The target is an O-methyltransferase from the canis group.

Target sequence: MRDKTLNKKSQYIHDLFSITDEDVVATHQLITDDISLMQLSLTEGQILQLLIKMNNIKSIIEIGTFVGSSAMCMVKALPENGHIYTIEKDITNAELAKSNFKKHSLSHKVTVINDTAISALNKLTDLSPFDMVFIDASKAEYCNYLDWAELNIKKNGLIVADNTLLFGNVYSSDNITKKVSKTIIDKMLSFNKRLSDKNKYLTTLLPTEEGMTIALKLF

Starting nanobody sequence (both chains are numbered sequentially): EVQLVESGGGLVQPGGSLRLSCAASGVTSSTNTMGWFRQAPGKGREFVATHSRSESSGRTNYADSVKGRFTISRDNAGNSVYLQMNSLRAEDTAVYYCLFTTPTPDDFWDYELYWGQGTQVTVSS

Modelled complex:
């Protein structure tokens, strides 16, 4: 979970570089309680915007919409002809996100799909290839999402995954703020290991509080 | 397993009011969302309103078609949700379904979803 209180380093970075776009800020504020810690920080949103601009990304699949804060960050960095398909299993989250994109006049650039991720991805295969996938949903399913991404993301496209350090569970059993089941830990270790294959990916894991893996697909 | 029991549906004249209730049993998490969808004859299920609850607060969301007329609320224990429907119109006629959703215990980024059996609301003169 993201820290509510910033240390001096993080506060300095936030004050200078966090996203100030009114639509992004308003969307981030739809959740103002404890569950707000589950959504991407504005600083992390800036990272996604940089990736999109640097790689000339036009088409994005997002797995895990939540209330739409990550998709709002990304859509603001897309060109006019860019599009995001974002998948949310929870119908209440999906309806909130749809309403918010409509409110901000972005329904033409963002399609919210209320479905299981695997079912939606199978249907989206007809529109492949895509430039980028952003994975931020069920951690138990990350390897299944990667299987799809290997077939449907362009060569030199991006595979980006959030929370890949699992609150530190992938490297430590001590002083963990949130315990995660061994099954989920093992699946995340497998996901990270697969992305470490230098024949297939140029990958880094950014040591944000929750960890963000960024992989350039070489094949 | 969460179970949902709905009540409060019925026949009402246009401009009238109804209050729907839904009680959840088997709830083990304080972080959950309860709410209402509706389904008119020959149409798909339509979002009406939700009340999301966490340890520190609650948040409401409404469909545009019901804003200002419908109010969603919860009791202090948080296991019952209510929908106060005022200024009812013929297009509000539908089966109203209670729903309950909560993150799974093992994977906070996954969700369990439960539906009630539905209660009929008919707005007719």
């Amino acid at each position: 979970m993201r820290d509510k209180t910033l240390n001096k380093k993080s506060q300095y970075i936030h004050d200078l570089f966090s996203i100030t776009d009114e639509d992004v800020v308003a969307t981030h504020q739809l959740i103002t309680d404890d569950i707000s810690l589950m959504q991407l920080s504005l600083t992390e949103g800036q990272i996604l915007q940089l990736l999109i601009k640097m790689n000339n990304i036009k088409s994005i699949i997002e797995i895990g919409t939540f209330v739409g804060s990550s998709a709002m960050c990304m859509v603001k960095a897309l060109p006019e002809n860019g599009h995001i398909y974002t998948i949310e299993k929870d119908i209440t989250n999906a309806e909130l996100a749809k309403s918010n994109f409509k409110k901000h006049s972005l329904s033409h650039k963002v399609t919210v799909i209320n479905d299981t991720a695997i079912s939606a991805l199978n249907k989206l295969t007809d529109l492949s290839p895509f430039d980028m996938v952003f994975i931020d949903a069920s951690k138990a399913e990350y390897c299944n999402y990667l299987d799809w991404a290997e077939l449907n993301i362009k060569k030199n496209g991006l595979i980006v995954a959030d929370n890949t350090l699992l609150f530190g569970n992938v490297y430590s059993s001590d002083n963990i703020t949130k315990k995660v089941s061994k099954t989920i830990i093992d699946k995340m270790l497998s996901f990270n290991k697969r992305l470490s294959d230098k024949n297939k990916y140029l990958t880094t894991l950014l040591p944000t509080e929750e960890g963000m893996t960024i992989a350039l697909k070489l094949f | 397993e969460v179970q949902l029991v709905e009540s409060g549906g019925g026949l009402v004249q246009p401009g009238g009011s109804l209050r729907l209730s839904c009680a959840a049993s088997g709830v083990t998490s304080s972080t959950n969302t309860m709410g209402w969808f509706r389904q008119a004859p020959g149409k798909g299920r339509e979002f009406v309103a939700t009340h999301s609850r966490s340890e520190s607060s609650g948040r409401t969301n409404y469909a545009d078609s019901v804003k200002g007329r419908f109010t969603i609320s919860r009791d202090n224990a948080g296991n019952s949700v209510y929908l106060q429907m005022n200024s009812l119109r013929a297009e509000d006629t539908a089966v109203y379904y209670c729903l309950f959703t909560t993150p799974t215990p093992d994977d906070f980024w996954d969700y369990e979803l439960y539906w009630g059996q539905g209660t009929q609301v008919t707005v007719s003169s």

All structures and outcomes described here are computed predictions, not measurements.

## Candidate 1: F108I

In the binder's CDR3, Phe108 rests against target Met38 and Lys178. F108I leaves predicted binding about the same and is not kept. Isoleucine touches target Met1 instead, and binder Asp107 stops packing against target Ser138.

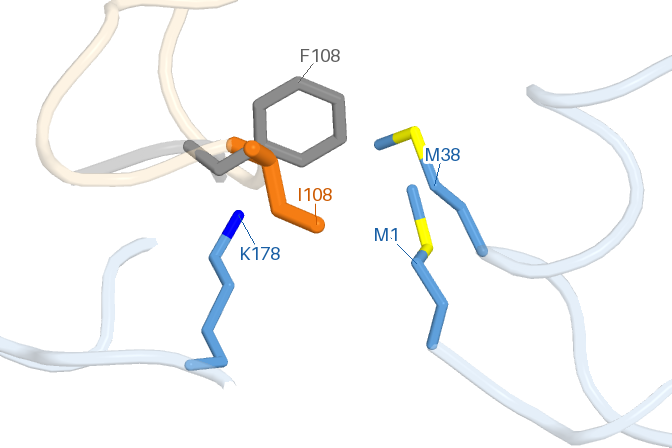
F108I near target Met1, Met38 and Lys178, with the old side chain gray, the new one orange and target residues blue. The close-ups each come from a single predicted structure, whose polar contacts are dashed; the text follows the consensus of the predictions, so the two can differ.

## Candidate 2: S52T

Ser52, in CDR2, has no steady contact with the target. The calculation is indifferent to S52T, so the parent sequence stands. Threonine only grazes target Ile35, probably too lightly to matter.

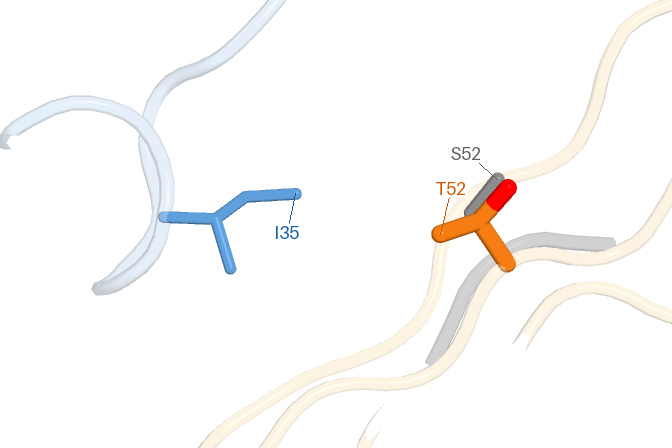
S52T beside target Ile35.

## Candidate 3: T50Q, T101S and L113Q

CDR2 Thr50 lies against target Thr92. In CDR3, Thr101 packs and hydrogen-bonds with target Asp90, while Leu113 has no steady partner. Together, T50Q, T101S and L113Q are predicted to strengthen binding, and all enter the parent sequence.

Ser101 retains the hydrogen bond, while Gln50 and Gln113 bond to the backbones of target Thr92 and Lys89, respectively. Glutamine's long polar side chain may supply useful reach, but this candidate cannot separate the mutations' effects.

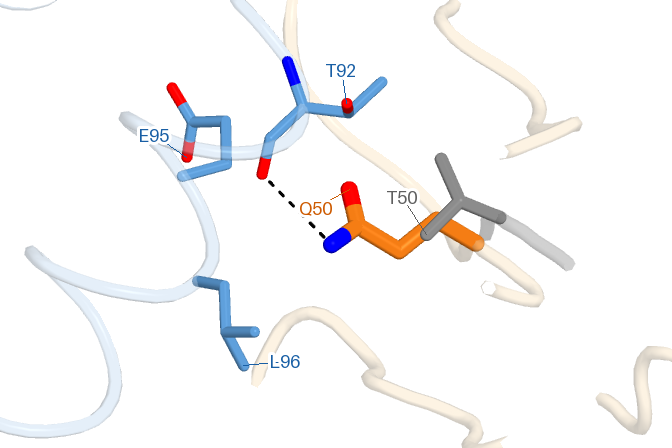
T50Q with target Thr92, Glu95 and Leu96.

## Candidate 4: Y111G

CDR3 Tyr111 packs against target Asp90 and hydrogen-bonds to target Asn93. Y111G is predicted to weaken binding greatly and is dropped. No reliable pose emerges. Glycine removes the ring and hydroxyl, and may also loosen the loop.

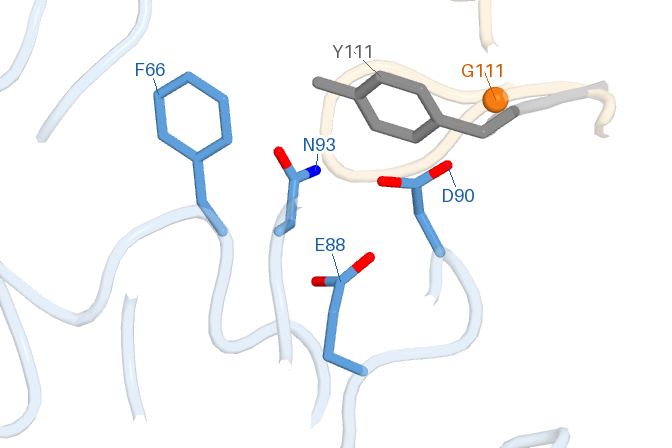
Y111G laid onto the parent's pose, with target Phe66, Glu88, Asp90 and Asn93.

## Candidate 5: D107L

CDR3 Asp107 touches target Ile184 and hydrogen-bonds to target Ser138 and the backbone of Lys139 and Ala140. The calculation favors D107L, which joins the parent sequence.

Leucine makes no steady contact here, while binder Trp109 trades target Leu166 for Met38. These contacts do not explain the gain. Possibly the aspartate's hydrogen bonds fail to repay the cost of taking its charge out of water.

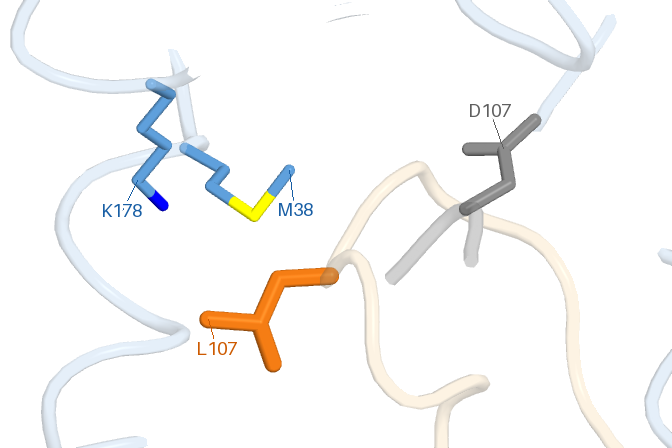
D107L near target Met38 and Lys178, with the old binder laid onto the new pose.

## Candidate 6: Q50H, W109E and Q113Y

Binder Gln50 bonds to the backbone of target Thr92, CDR3 Trp109 lies against target Met38 and Lys139, and binder Gln113 brushes target Lys89, Asp90 and Ile91. The combination of Q50H, W109E and Q113Y is strongly disfavored by the calculation and is discarded.

The binder cannot be placed with confidence. Exchanging a large aromatic ring for a charge is a plausible cause, though no mutation is isolated.

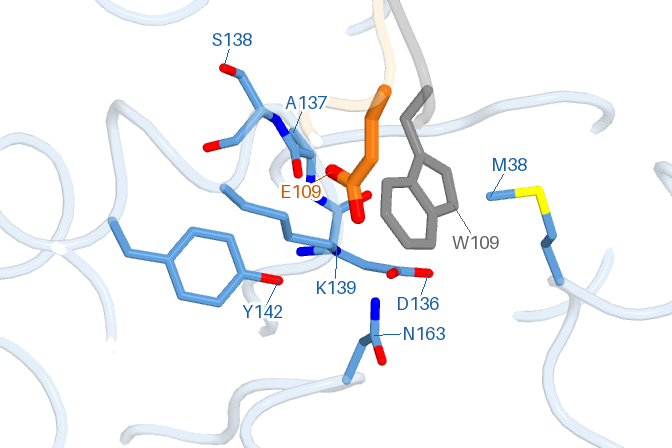
W109E laid onto the parent's pose, with target residues including Met38, Asp136 and Lys139.

## Candidate 7: Y111L

Binder Tyr111 now contacts target Phe66, Asp90 and Asn93, hydrogen-bonding to the last. Y111L is predicted to diminish binding sharply and is not kept. The pose is uncertain, but a branched hydrophobic side chain seems a poor substitute for the flat, hydroxyl-bearing ring.

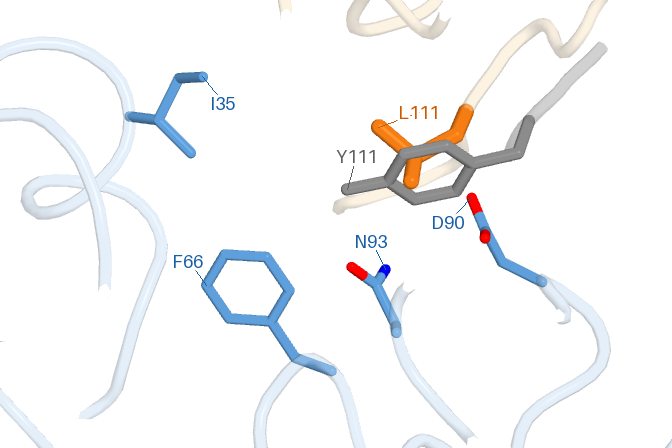
Y111L with target Ile35, Phe66, Asp90 and Asn93.

## Candidate 8: R59T

CDR2 Arg59 leans on target Leu30. R59T is predicted to boost binding and is carried forward.

Threonine hydrogen-bonds to the Leu30 backbone, suggesting that a short polar side chain suits this spot better than a long charged one. Elsewhere, binder Leu107 gains contact with target Lys178, and binder Phe108 with target Lys139 and Ile184, which may also help.

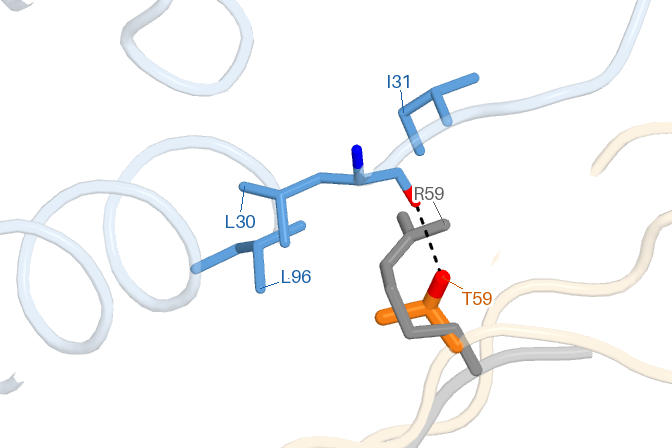
R59T with target Leu30, Ile31 and Leu96.

## Candidate 9: D110M

CDR3 Asp110 only skims target Ser138. The calculation strongly disfavors D110M, and the parent sequence stays.

Methionine makes the same faint contact, so the contacts leave the loss unexplained. Charge may matter, since Asp110 forms a salt bridge with target Lys89 in the starting design.

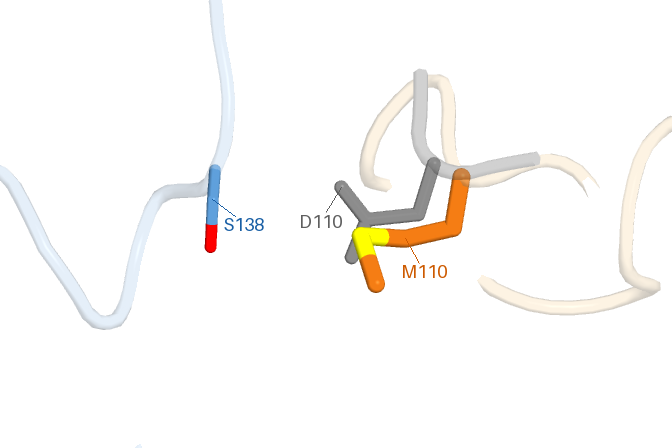
D110M beside target Ser138.

## Candidate 10: D110I

D110I replaces the same binder aspartate at the edge of target Ser138. Predicted binding is much weaker, and the mutation is dropped. There is no dependable pose. Like methionine, isoleucine lacks the carboxylate, which may support electrostatic attraction or the loop's shape.

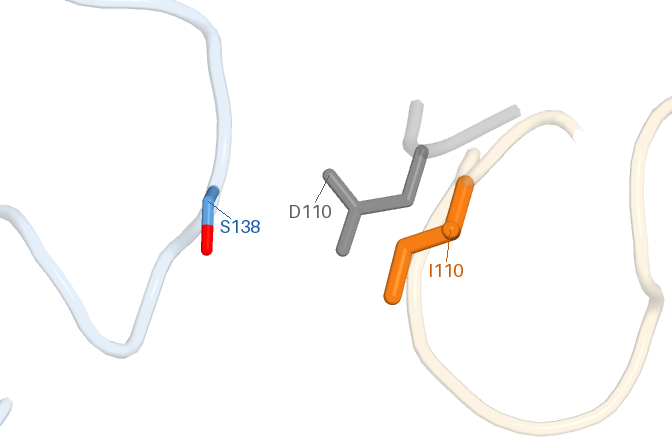
D110I beside target Ser138.

## Candidate 11: S54D, L99V and D110R

CDR2 Ser54 touches target Asp33, CDR3 Leu99 packs against target Ile91 and Thr92, and binder Asp110 grazes target Ser138. Jointly, S54D, L99V and D110R are predicted to weaken binding greatly, and none is kept.

Without a reliable pose, several causes remain plausible: binder Asp54 could repel target Asp33, valine has less reach than leucine, and arginine reverses the charge at an already sensitive position.

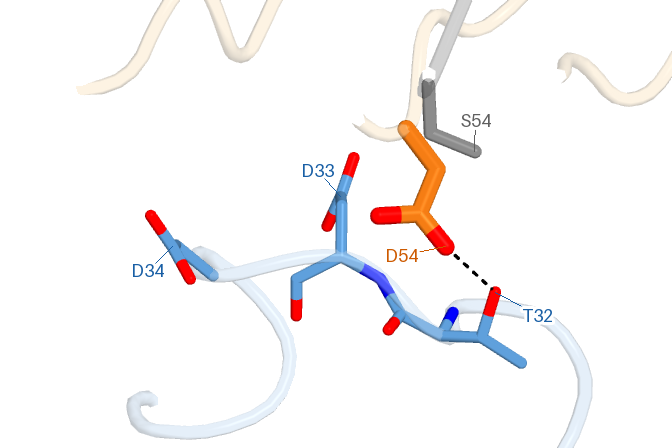
S54D with target Thr32, Asp33 and Asp34.

## Candidate 12: T59F, F108V and Q113K

Binder Thr59 and Gln113 bond to the backbones of target Leu30 and Ile91, respectively. Binder Phe108 nestles among target Lys139, Leu166, Val180 and Ile184. The set of T59F, F108V and Q113K is heavily disfavored by the calculation, leaving the parent sequence unchanged.

The modelled complex is unreliable. Lost backbone bonds and a smaller hydrophobic side chain at position 108 could each contribute.

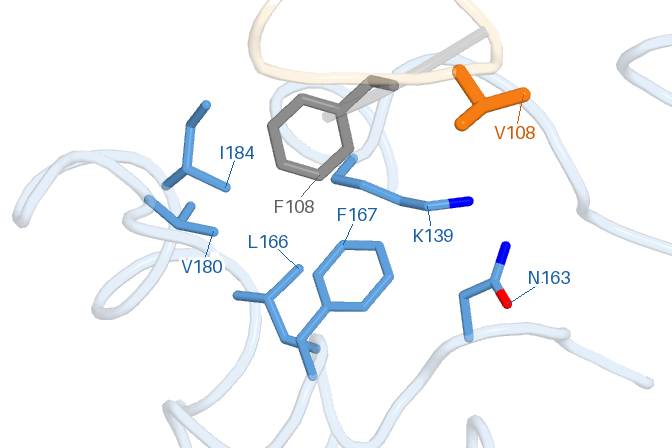
F108V among target residues including Lys139, Leu166, Val180 and Ile184.

## Candidate 13: R53Q, F108L and Y111M

CDR2 Arg53 has no steady partner, binder Phe108 occupies the patch around target Val180, and binder Tyr111 lies against target Asp90 and Asn93. R53Q, F108L and Y111M together are predicted to diminish binding and are set aside.

Gln53 remains unengaged, Leu108 touches target Phe167 and Val180, and Met111 keeps target Asp90 but loses Asn93. Reduced packing at either formerly aromatic position could be responsible.

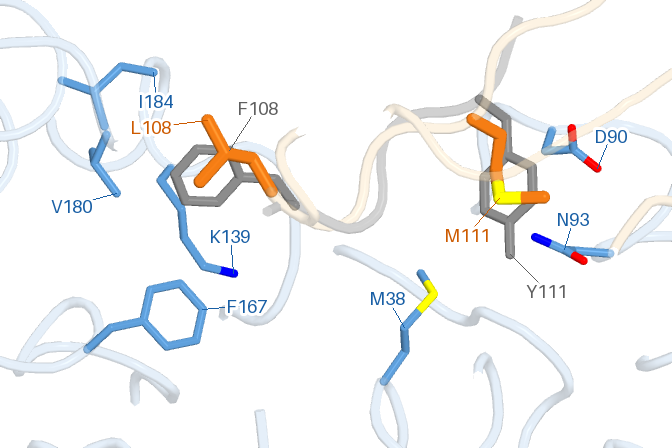
F108L and Y111M with target residues including Asp90, Asn93, Phe167 and Val180.

## Candidate 14: T33I

CDR1 Thr33 sits against target Thr92. A large drop in predicted binding follows T33I, which is not retained.

Isoleucine still touches Thr92. Binder Phe108 loses target Ile184, but other CDR3 contacts form, so the contacts give no clear explanation. The site may need threonine's small size or its hydroxyl.

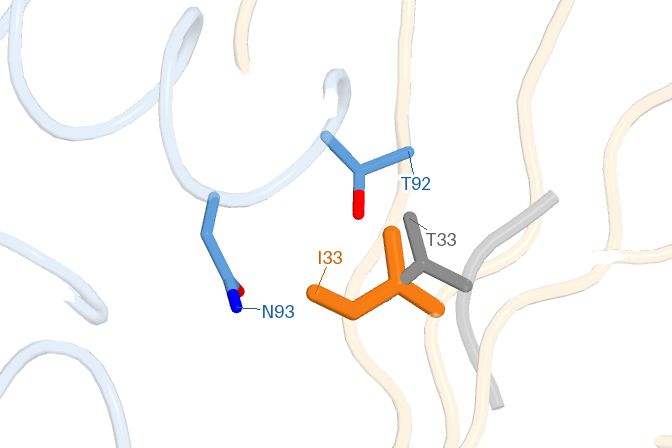
T33I with target Thr92 and Asn93.

## Candidate 15: T33R

T33R puts a long, charged side chain where binder Thr33 meets target Thr92. It is predicted to weaken binding greatly, so threonine stays.

Arginine forms a salt bridge with target Asp90 and a hydrogen bond with Asn93. However, the pose shifts, and binder Gln50, Thr59 and Asn61 lose their bonds to the target backbone. As with isoleucine, extra bulk or the missing hydroxyl may be the problem.

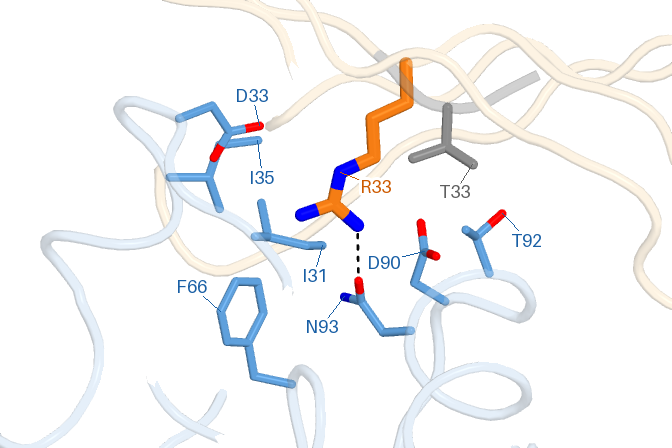
T33R with target residues including Asp90, Thr92 and Asn93.

## Candidate 16: Y111M

Y111M alone replaces the binder tyrosine lying against target Asp90 and Asn93. The calculation disfavors it, and it is not kept.

Methionine holds Asp90 but loses Asn93, which could be enough to account for the result in candidate 13. It costs less than glycine or leucine did in earlier parents, perhaps because its flexible chain partly covers the ring's space.

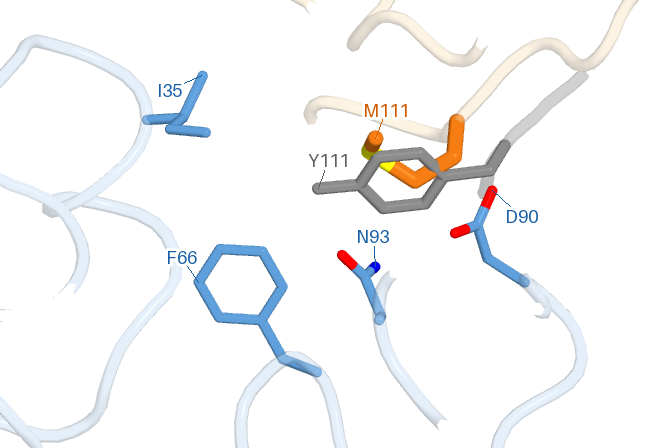
Y111M with target Ile35, Phe66, Asp90 and Asn93.

## Candidate 17: Q50T

Binder Gln50 packs against target Thr92 and bonds to its backbone. Q50T, a return to the starting residue, is predicted to diminish binding, so glutamine remains.

Threonine preserves the packing without the hydrogen bond. This isolates a benefit of Gln50 in the present parent sequence, probably its reach to the backbone.

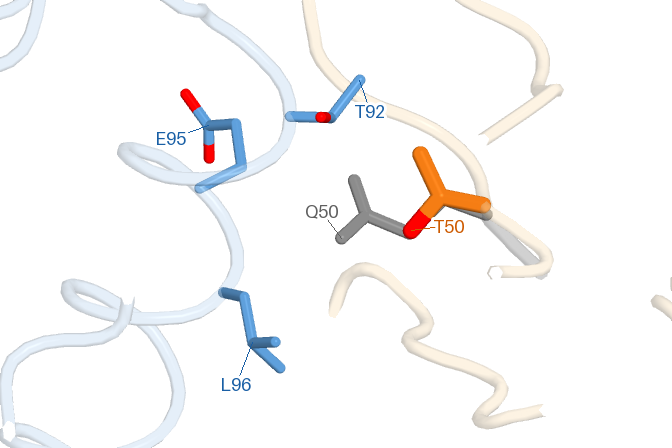
Q50T with target Thr92, Glu95 and Leu96.

## The final design and the target's preferences

The best design is candidate 8, carrying T50Q, R59T, T101S, D107L and L113Q. The calculation favors it greatly over the start, with moderate confidence in the interface.

Final sequence: EVQLVESGGGLVQPGGSLRLSCAASGVTSSTNTMGWFRQAPGKGREFVAQHSRSESSGTTNYADSVKGRFTISRDNAGNSVYLQMNSLRAEDTAVYYCLFSTPTPDLFWDYEQYWGQGTQVTVSS

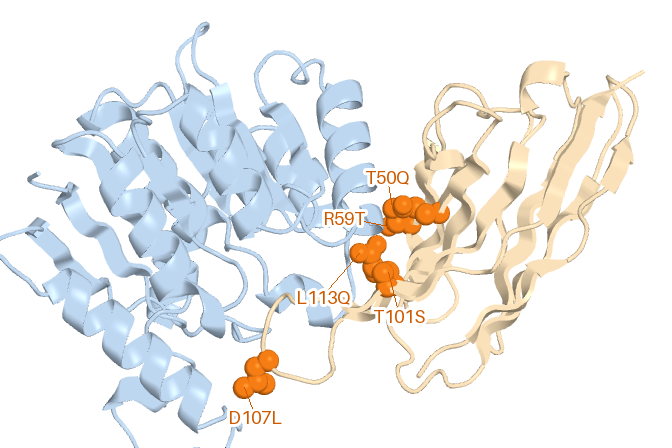
The final complex, with the target pale blue, the binder pale orange and side chains that differ from the start as orange spheres.

The predictions favor a binder centered on the target stretch from Asp90 to Leu96. There they prefer compact Thr33 and long, polar Gln50 against target Thr92, and aromatic Tyr111 against target Asp90 and Asn93. Binder Phe37, Phe47, Leu99 and Trp115 add packing, and Asn61, Ser101 and Gln113 add hydrogen bonds, though none of these is tested alone. Near target Leu30, a short hydrogen-bonding residue is favored at binder position 59.

In CDR3, the predictions prefer leucine to aspartate at 107, where it finally rests on target Phe167 and Lys178, but favor keeping aspartate at 110 despite its faint contact. Binder Phe108 covers the hydrophobic patch of target Leu166, Val180 and Ile184, and binder Trp109 meets target Met38 and Phe66. Support for these rings is less direct, since the losses come from combined mutations and F108I is neutral in the starting design.

The predictions argue against enlarging Thr33, shortening Gln50, replacing Asp110 or Tyr111, and gaining a salt bridge at the expense of the hydrogen bonds to the target backbone.